# Fitting a nanobody to a charged surface on a DUF393 protein

This site, on a DUF393 domain-containing protein from Pseudobdellovibrionaceae, posed a mixed chemical problem: leucine, valine and proline side chains lay among lysines and glutamates. A binder has to cover such nonpolar surface without stripping water from charges it cannot pair.

Target sequence: MNNMETEQKLKVYYDGLCVLCSKEMDHYKRQKGAELISFLDICAKDFDAAKEGVDPIQVHKIMHVRRTDGGLATRVDAFIEIWNVLPKYNRAAKIAKNPFVRKGLDFGYSMFAKVRPFLPRNKAADDCKNSPYCIR

Starting nanobody (VHH): QVQLVESGGGLVQPRGSLRLSCAASGFTDDIYLMSWYRQAPGKEREMVSTISRSGKLTNYSDSVKGRFTISRDNAKNTVYLHMNSLKPEDTAVYYCNALLGDDSPWGQGTQVTVSS

Modelled complex:
């Protein structure tokens, strides 16, 4: 109905139960330009992977960002999308275009992804039943 | 240096419409974001709407969602705020702001008055 007045924001899908991931997203939320980003906690009770058009398993394994044209960016590309929106990080986005820097970032992300299951998780949340990967 | 000039303000009746313009000049290639803010008498300046350089990303405060639309014309280096369904509560000086790395220049403002 109100298509012309609808906000068009970058959607960032993040794991709210991961302590490190949440702290990184909280840092981005405080930056100038963050008002152009919608941060969606994939562990929230109202999160619906089907409505968001993301794979419910993959969205928990790797970083996903949805562009306004409907395309998905994952892994390092997801962070580059965030950095392009946040002026403080725009230079990092440009540097990441360098093939050697990008190769290093891709390698670093792959190593992080292997370690990520062993990182601390936020156990303060009382209700974890809405996440398919929530450990009871 | 970037200079910002707002225009389009005025007196309007409730439920009326106005279009504000913010023309940017100077080294505009460095602008990341353009925003509209407003300040009513005795109140703090508040964000109204923000638009990215490309025009693809937008944000609105809850008080103006569904009534105001931000847009830009990159050929003219101009950002617009289309204001519809105006209320007396929208009465304020409207300021344009640009974000340029470490600098955030402001325009001089344009008065919008919605009669009560």
């Amino acid at each position: 109905m109100n298509n012309m007045e609808t906000e068009q924001k970058l959607k960032v899908y993040y794991d709210g139960l991961c302590v490190l991931c949440s702290k990184e997203m909280d840092h981005y939320k405080r930056q100038k330009g963050a008002e152009l980003i919608s941060f969606l906690d994939i562990c929230a009770k109202d999160f619906d992977a089907a409505k968001e058009g993301v794979d419910p398993i993959q969205v928990h394994k790797i970083m996903h960002v949805r562009r306004t044209d409907g395309g998905l960016a994952t892994r390092v590309d997801a962070f580059i999308e965030i950095w392009n929106v946040l002026p403080k990080y725009n230079r990092a986005a440009k540097i990441a275009k360098n093939p050697f820097v990008r190769k290093g970032l891709d390698f670093g992300y792959s190593m992080f992804a292997k370690v990520r299951p062993f990182l601390p998780r936020n156990k303060a949340a009382d209700d974890c039943k809405n996440s398919p990967y929530c450990i009871r | 240096q970037v200079q910002l000039v707002e225009s389009g303000g005025g007196l309007v009746q409730p439920r009326g419409s106005l279009r504000l313009s913010c023309a940017a000049s100077g080294f505009t290639d460095d602008i990341y974001l353009m925003s509209w803010y407003r300040q009513a008498p005795g109140k703090e300046r508040e964000m109204v709407s923000t638009i990215s350089r490309s025009g693809k990303l937008t944000n609105y405060s809850d008080s103006v969602k569904g009534r105001f639309t931000i847009s830009r014309d990159n050929a003219k280096n101009t950002v617009y705020l289309h204001m519809n369904s105006l209320k007396p509560e929208d009465t304020a000086v409207y300021y344009c702001n640009a974000l340029l790395g470490d600098d955030s220049p402001w325009g001089q403002g344009t008065q919008v008055t919605v009669s009560s």

Every structure and binding effect described here was computed, and none was measured. Numbering runs sequentially along each chain and follows no antibody scheme.

In the starting model, the binder's CDR2 and adjoining framework lay against target Glu7, Gln8, Lys9, Glu35, Leu36 and Val85. CDR1 met target Leu36, Pro87 and Asn90, while CDR3 reached Lys32 and Pro87. Each round began from the running best.

## Round 1: p.Ser52Trp

Following p.Ser52Trp, the complex showed severely impaired predicted binding. Binder Ser52, in CDR2, had only grazed target Leu36, and with tryptophan the nanobody could not be placed reliably. The bulky indole probably had no room there. The starting design remained the running best.

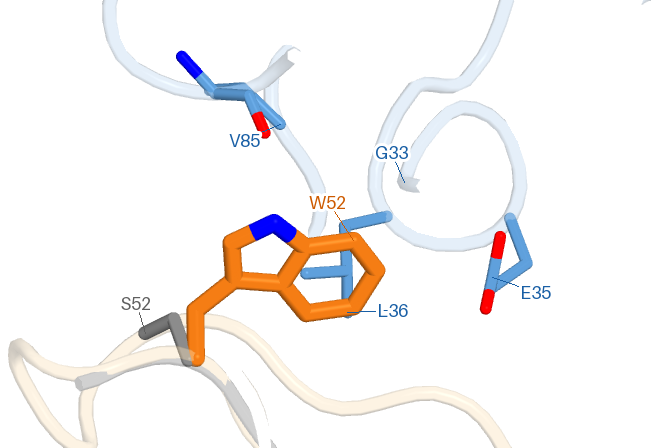
Binder p.Ser52Trp overlaid on the earlier pose, with the old side chain gray, the new one orange, and target Gly33, Glu35, Leu36 and Val85 blue. Throughout, dashed lines are the polar contacts of just the one model drawn; the text counts only contacts that most of the models share.

## Round 2: p.Leu100Asp

The p.Leu100Asp variant was predicted to bind more tightly than the running best, and was carried forward. Neither side chain at this CDR3 position held a steady target contact, so contacts did not explain the gain. Aspartate may simply have suited a solvent-facing spot near a lysine-rich surface better than leucine did.

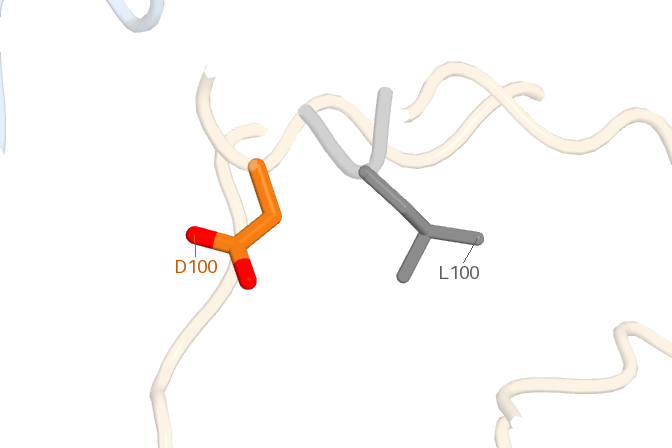
Binder p.Leu100Asp, with no target residue near enough to draw.

## Round 3: p.Ile31Val

When p.Ile31Val was applied, predicted binding went up, and the substitution was kept. It trimmed one carbon from a CDR1 side chain that had no lasting target contact before or after. Elsewhere, binder Leu99 lost its packing against target Pro87, which offered no explanation for the improvement.

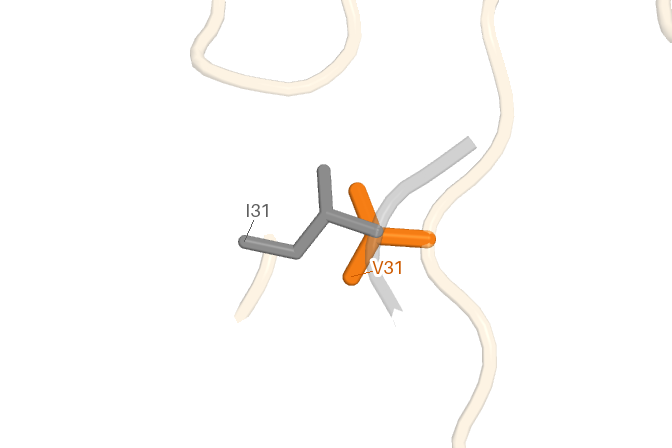
Binder p.Ile31Val, with no target residue within drawing range.

## Round 4: p.Leu57Asp + p.Asp100Tyr

Were the binder to take on p.Leu57Asp + p.Asp100Tyr, the expected result would be a large loss of binding. Binder Leu57, in CDR2, had nestled against target Lys9, Leu10, Leu36 and Val85, whereas binder Asp100 only brushed target Pro87. The variant had no dependable pose and was dropped. Burying a carboxylate among nonpolar groups is costly, making Asp57 the likelier culprit, but neither substitution was tested alone.

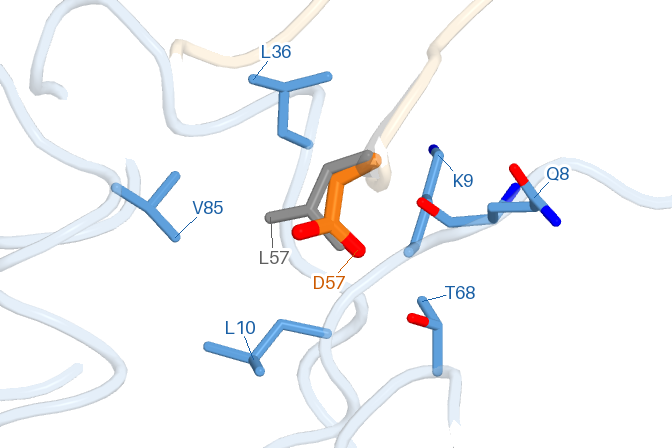
Binder p.Leu57Asp overlaid on the earlier pose, among target Gln8, Lys9, Leu10, Leu36, Thr68 and Val85.

## Round 5: p.Ser104Glu

In comparison to the running best, the binder carrying p.Ser104Glu showed a large loss of predicted affinity and was discarded. In CDR3, Ser104 had made no steady contact, while Glu104 formed a salt bridge with target Lys32. Binder Leu99 also regained target Pro87, and binder Leu33 came off target Leu36. These shifts did not readily explain so large a loss, but a new salt bridge was evidently no guarantee of improvement.

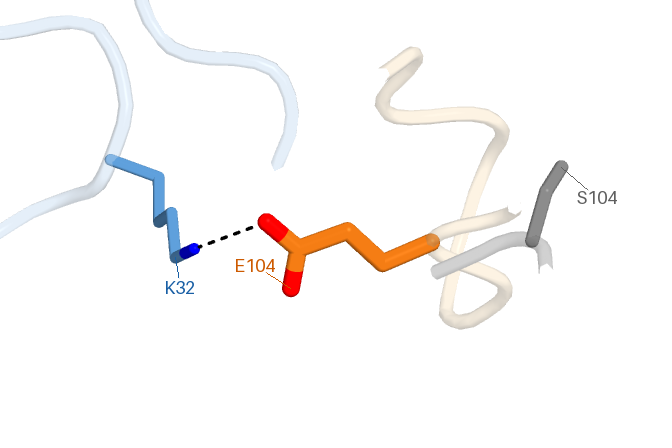
Binder p.Ser104Glu beside target Lys32.

## Round 6: p.Asn59Leu

Following p.Asn59Leu, modelled binding was badly impaired. Binder Asn59, in CDR2, had hydrogen-bonded to target Lys9 and rested against both Lys9 and Glu35. With leucine, no convincing pose emerged. Leucine is similar in size but its side chain cannot hydrogen-bond, which suggested that this spot between charges needed a polar group. Asn59 stayed.

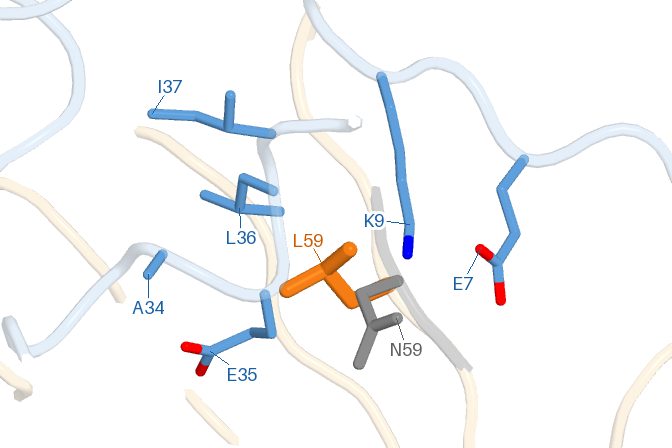
Binder p.Asn59Leu overlaid on the earlier pose, near target Glu7, Lys9, Glu35 and Leu36.

## Round 7: p.Arg53Ser

The p.Arg53Ser variant was expected to bind far less tightly than the running best. Binder Arg53, in CDR2, had hydrogen-bonded to the backbone of target Asn84, and serine kept no stable contact. It was presumably too short to span that gap, and Arg53 was retained.

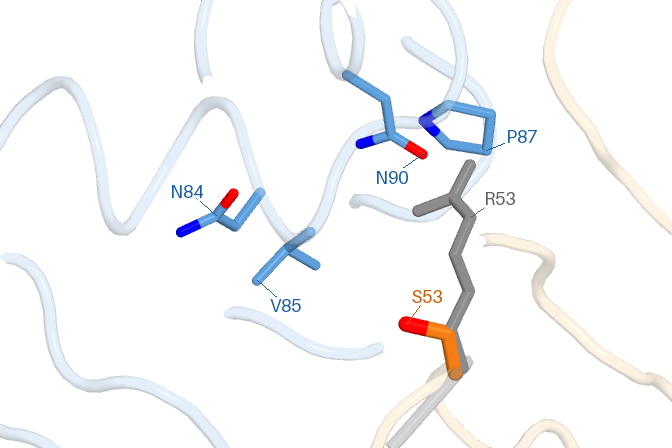
Binder p.Arg53Ser with target Asn84, Val85, Pro87 and Asn90.

## Round 8: p.Thr50Tyr + p.Asp103Ser

When p.Thr50Tyr + p.Asp103Ser was applied, computed binding fell sharply, and the pair was rejected. Binder Thr50, in CDR2, had hydrogen-bonded to target Glu35 and packed against Glu35 and Leu36. Binder Asp103, in CDR3, had formed a salt bridge with target Lys32. The variant could not be positioned with confidence. Crowding by the tyrosine ring, loss of the charge pair, or both could have been responsible.

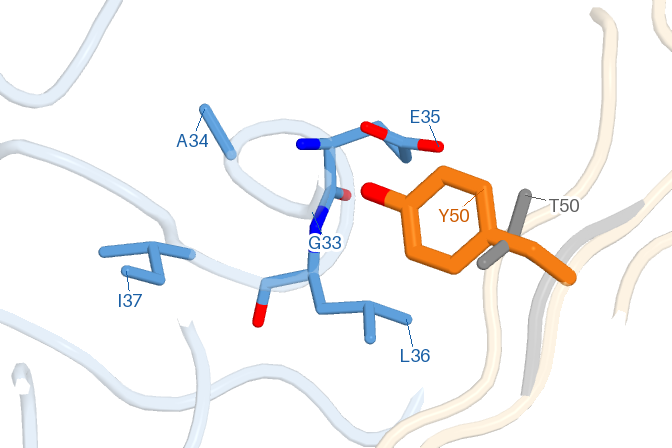
Binder p.Thr50Tyr overlaid on the earlier pose, against target Gly33 through Ile37.

## Round 9: p.Leu33Ser

Were the binder to take on p.Leu33Ser, the predicted result would be essentially no change in binding. Binder Leu33, in CDR1, had leaned on target Leu36 and Pro87. Serine gave up that packing, while binder Asp102 gained a salt bridge to target Lys32. Either the packing mattered little or the new pairing offset its loss. The running best kept Leu33.

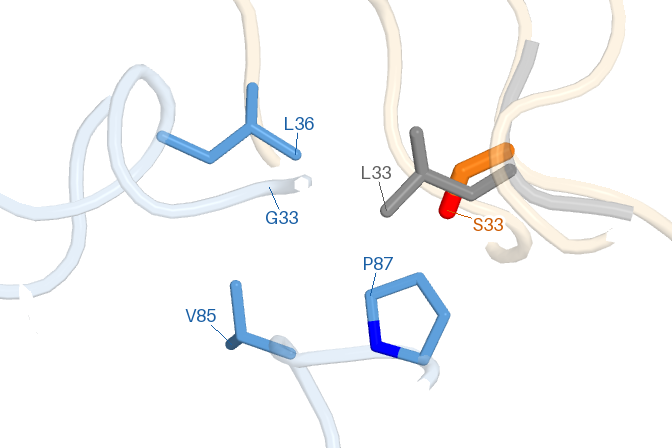
Binder p.Leu33Ser with target Gly33, Leu36, Val85 and Pro87.

## Round 10: p.Leu99Tyr + p.Ser104Glu

In comparison to the running best, the binder carrying p.Leu99Tyr + p.Ser104Glu showed a gain in predicted affinity, and both substitutions were carried forward. Binder Leu99 had only skimmed target Lys32, Glu35 and Pro87, but Tyr99 packed against Lys32 and Pro87. Binder Glu104, unlike the serine, lay along target Lys32 and formed a salt bridge with it. That lysine also gained packing from binder Leu33 and a hydrogen bond with binder Asn97.

This variant differed from that of round 5 only at position 99, so tyrosine made the difference when Glu104 was present. Its ring plausibly supported the lysine's hydrocarbon stem, holding the charged tip near polar partners. Whether Tyr99 needed Glu104 went untested.

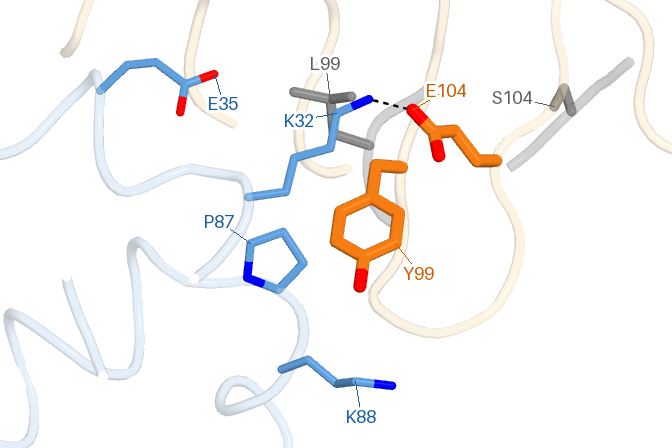
Binder p.Leu99Tyr + p.Ser104Glu with target Lys32, Glu35, Pro87 and Lys88.

## Round 11: p.Asp102Glu

Following p.Asp102Glu, the complex showed roughly unchanged predicted binding. Binder Asp102, in CDR3, had sat at the fringe of target Lys88 and Arg91, and the longer glutamate engaged neither consistently. Binder Thr69 picked up packing against target Glu5, to no evident benefit. Asp102 stayed.

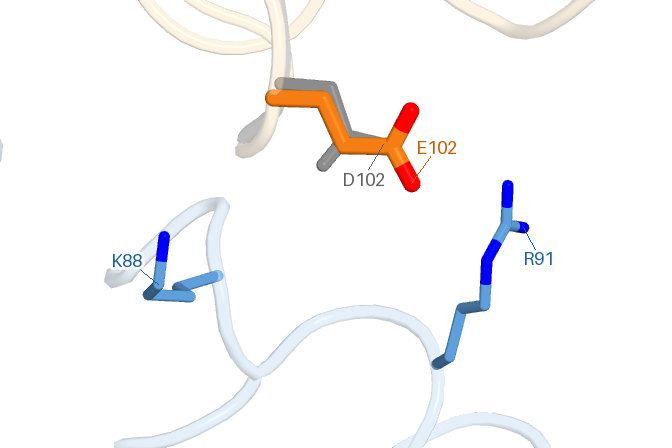
Binder p.Asp102Glu near target Lys88 and Arg91.

## Round 12: p.Ser52Thr

The p.Ser52Thr variant was predicted to bind less tightly than the running best, and was dropped. Both side chains merely grazed target Leu36, but contacts around them shifted. Binder Thr50 lost its hydrogen bond and packing with target Glu35, and binder Leu33 left target Gly33. Meanwhile, binder Tyr32 gained packing against target Pro87 and a hydrogen bond to Lys94. Together with round 1, this suggested that position 52 had little room even for an extra methyl.

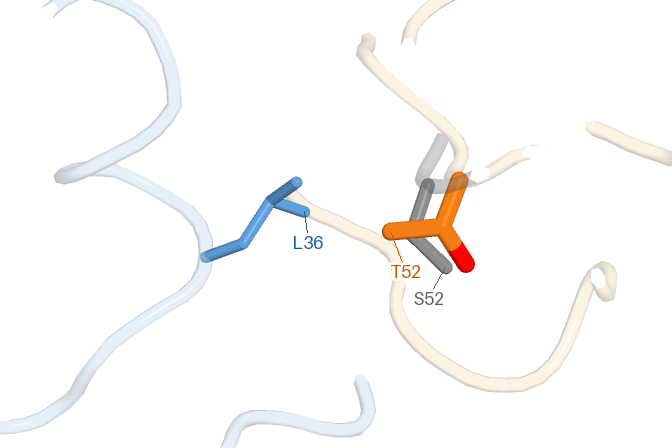
Binder p.Ser52Thr beside target Leu36.

## Round 13: p.Val31Asn

When p.Val31Asn was applied, modelled binding stayed about flat. Binder Val31 had no regular target partner, and asparagine made only glancing contact with target Asn90, apparently too little to matter. Val31 remained.

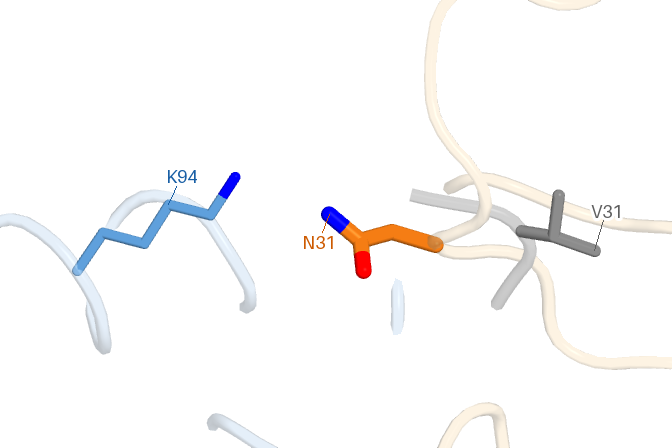
Binder p.Val31Asn with target Lys94.

## Round 14: p.Tyr99Leu + p.Asp100Leu

Were the binder to take on p.Tyr99Leu + p.Asp100Leu, the computed result would be a large loss of binding. Binder Leu99 still packed against target Lys32 and Pro87, while Leu100 lacked aspartate's faint contact with Pro87. However, target Lys32 lost its packing with binder Leu33 and Glu104 and its hydrogen bond with binder Asn97. This fitted the idea that tyrosine organized the lysine's surroundings, although this round alone could not apportion blame. Neither reversion was kept.

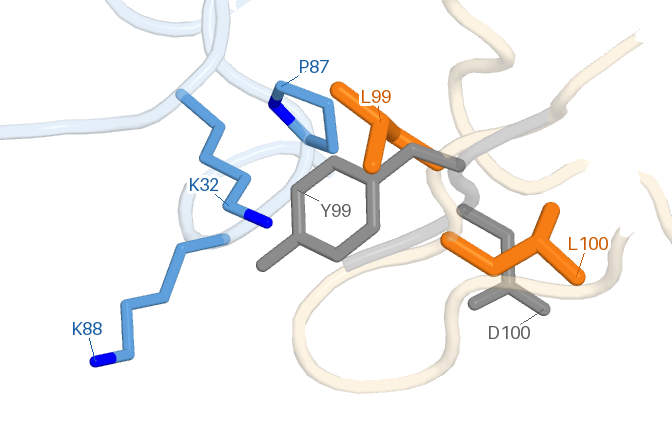
Binder p.Tyr99Leu + p.Asp100Leu with target Lys32, Pro87 and Lys88.

## Round 15: p.Asp100Leu

In comparison to the running best, the binder carrying p.Asp100Leu showed a loss of predicted affinity, so Asp100 stayed. Its light touch on target Pro87 disappeared, and binder Tyr32 gained packing there. Binder Thr50 let go of target Glu35, as did binder Leu33 of target Gly33, hinting at an indirect effect on the pose. The result agreed with round 2, and the steeper fall in round 14 implied a further cost for removing Tyr99.

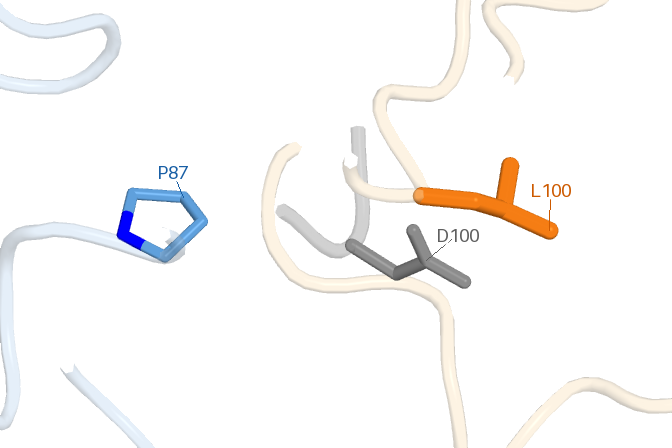
Binder p.Asp100Leu beside target Pro87.

## Round 16: p.Asp102Thr

Following p.Asp102Thr, predicted binding was about the same, and the running best stood. Threonine dropped binder Asp102's marginal contacts with target Lys88 and Arg91. Since aspartate, glutamate and threonine fared alike, a negative charge here seemed dispensable.

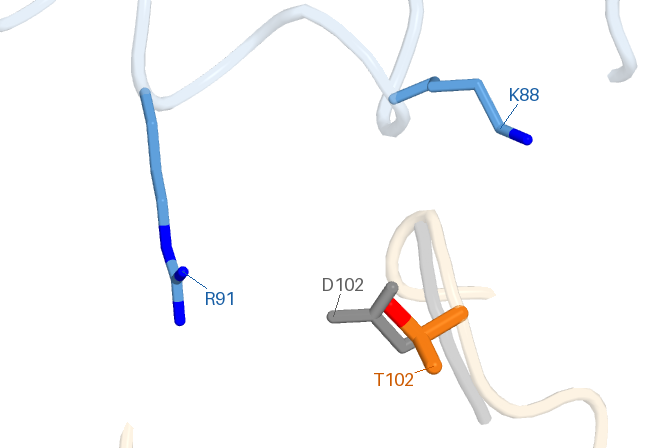
Binder p.Asp102Thr near target Lys88 and Arg91.

## Round 17: p.Lys56His

The p.Lys56His variant was expected to bind about as well as the running best, and was not adopted. Lysine and histidine both just reached target Gln8 and Thr68, consistent with a peripheral role for this CDR2 position.

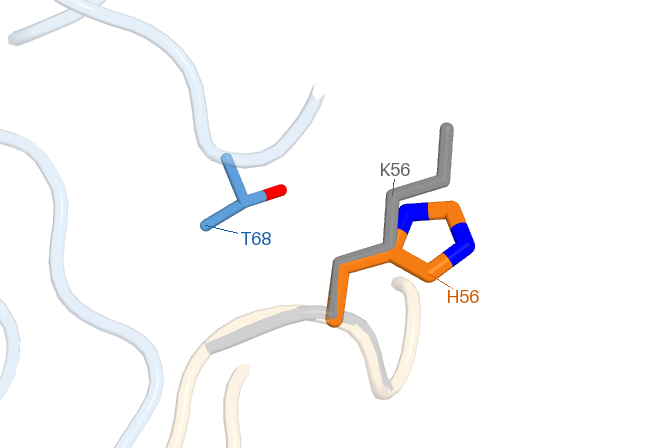
Binder p.Lys56His with target Gln8 and Thr68.

## The resulting design

The overall best came from round 10 and carried p.Ile31Val + p.Leu99Tyr + p.Leu100Asp + p.Ser104Glu. Its predicted binding was far better than the start's, and its interface was modelled with confidence.

Final sequence: QVQLVESGGGLVQPRGSLRLSCAASGFTDDVYLMSWYRQAPGKEREMVSTISRSGKLTNYSDSVKGRFTISRDNAKNTVYLHMNSLKPEDTAVYYCNAYDGDDEPWGQGTQVTVSS

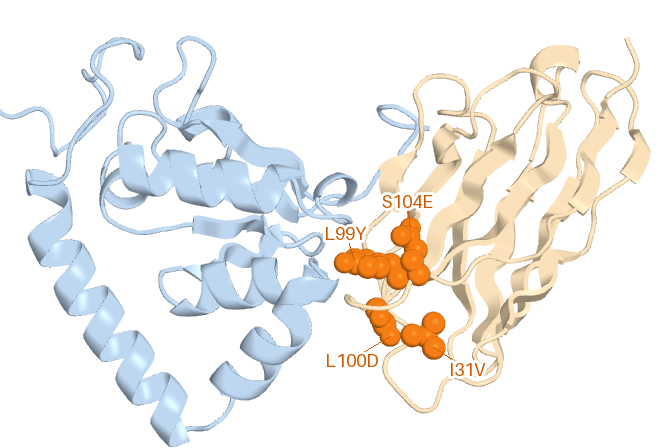
The whole final complex, with the target pale blue, the binder pale orange and the side chains that differ from the start as orange spheres.

## What this target wants from a binder

The predictions favored leaving the binder's CDR2 core intact. That meant nonpolar Leu57 against target Leu10, Leu36 and Val85, compact polar Thr50 and Asn59 at target Glu35 and Lys9, a small Ser52, and a long Arg53 able to reach the backbone of target Asn84. Binder Thr58 also bonded to the backbone of target Gln8, and binder Tyr60 and Lys65 held target Glu7, though these positions were never varied.

In CDR3, they favored surrounding target Lys32 with the binder's aromatic Tyr99, polar Asn97 and acidic Glu104, with Tyr99 also covering target Pro87 and the Gly101 backbone bonding to target Lys88. Aspartate beat leucine at binder position 100, and valine beat isoleucine at 31, without a direct contact to explain either. Binder positions 33, 56 and 102 tolerated what was tried.

The predictions disfavored extra bulk at binder position 52, a short side chain at 53, leucine at 59, and Glu104 with leucine at 99. Aspartate at 57 and tyrosine at 50 also looked worth avoiding, although each was seen only alongside another substitution.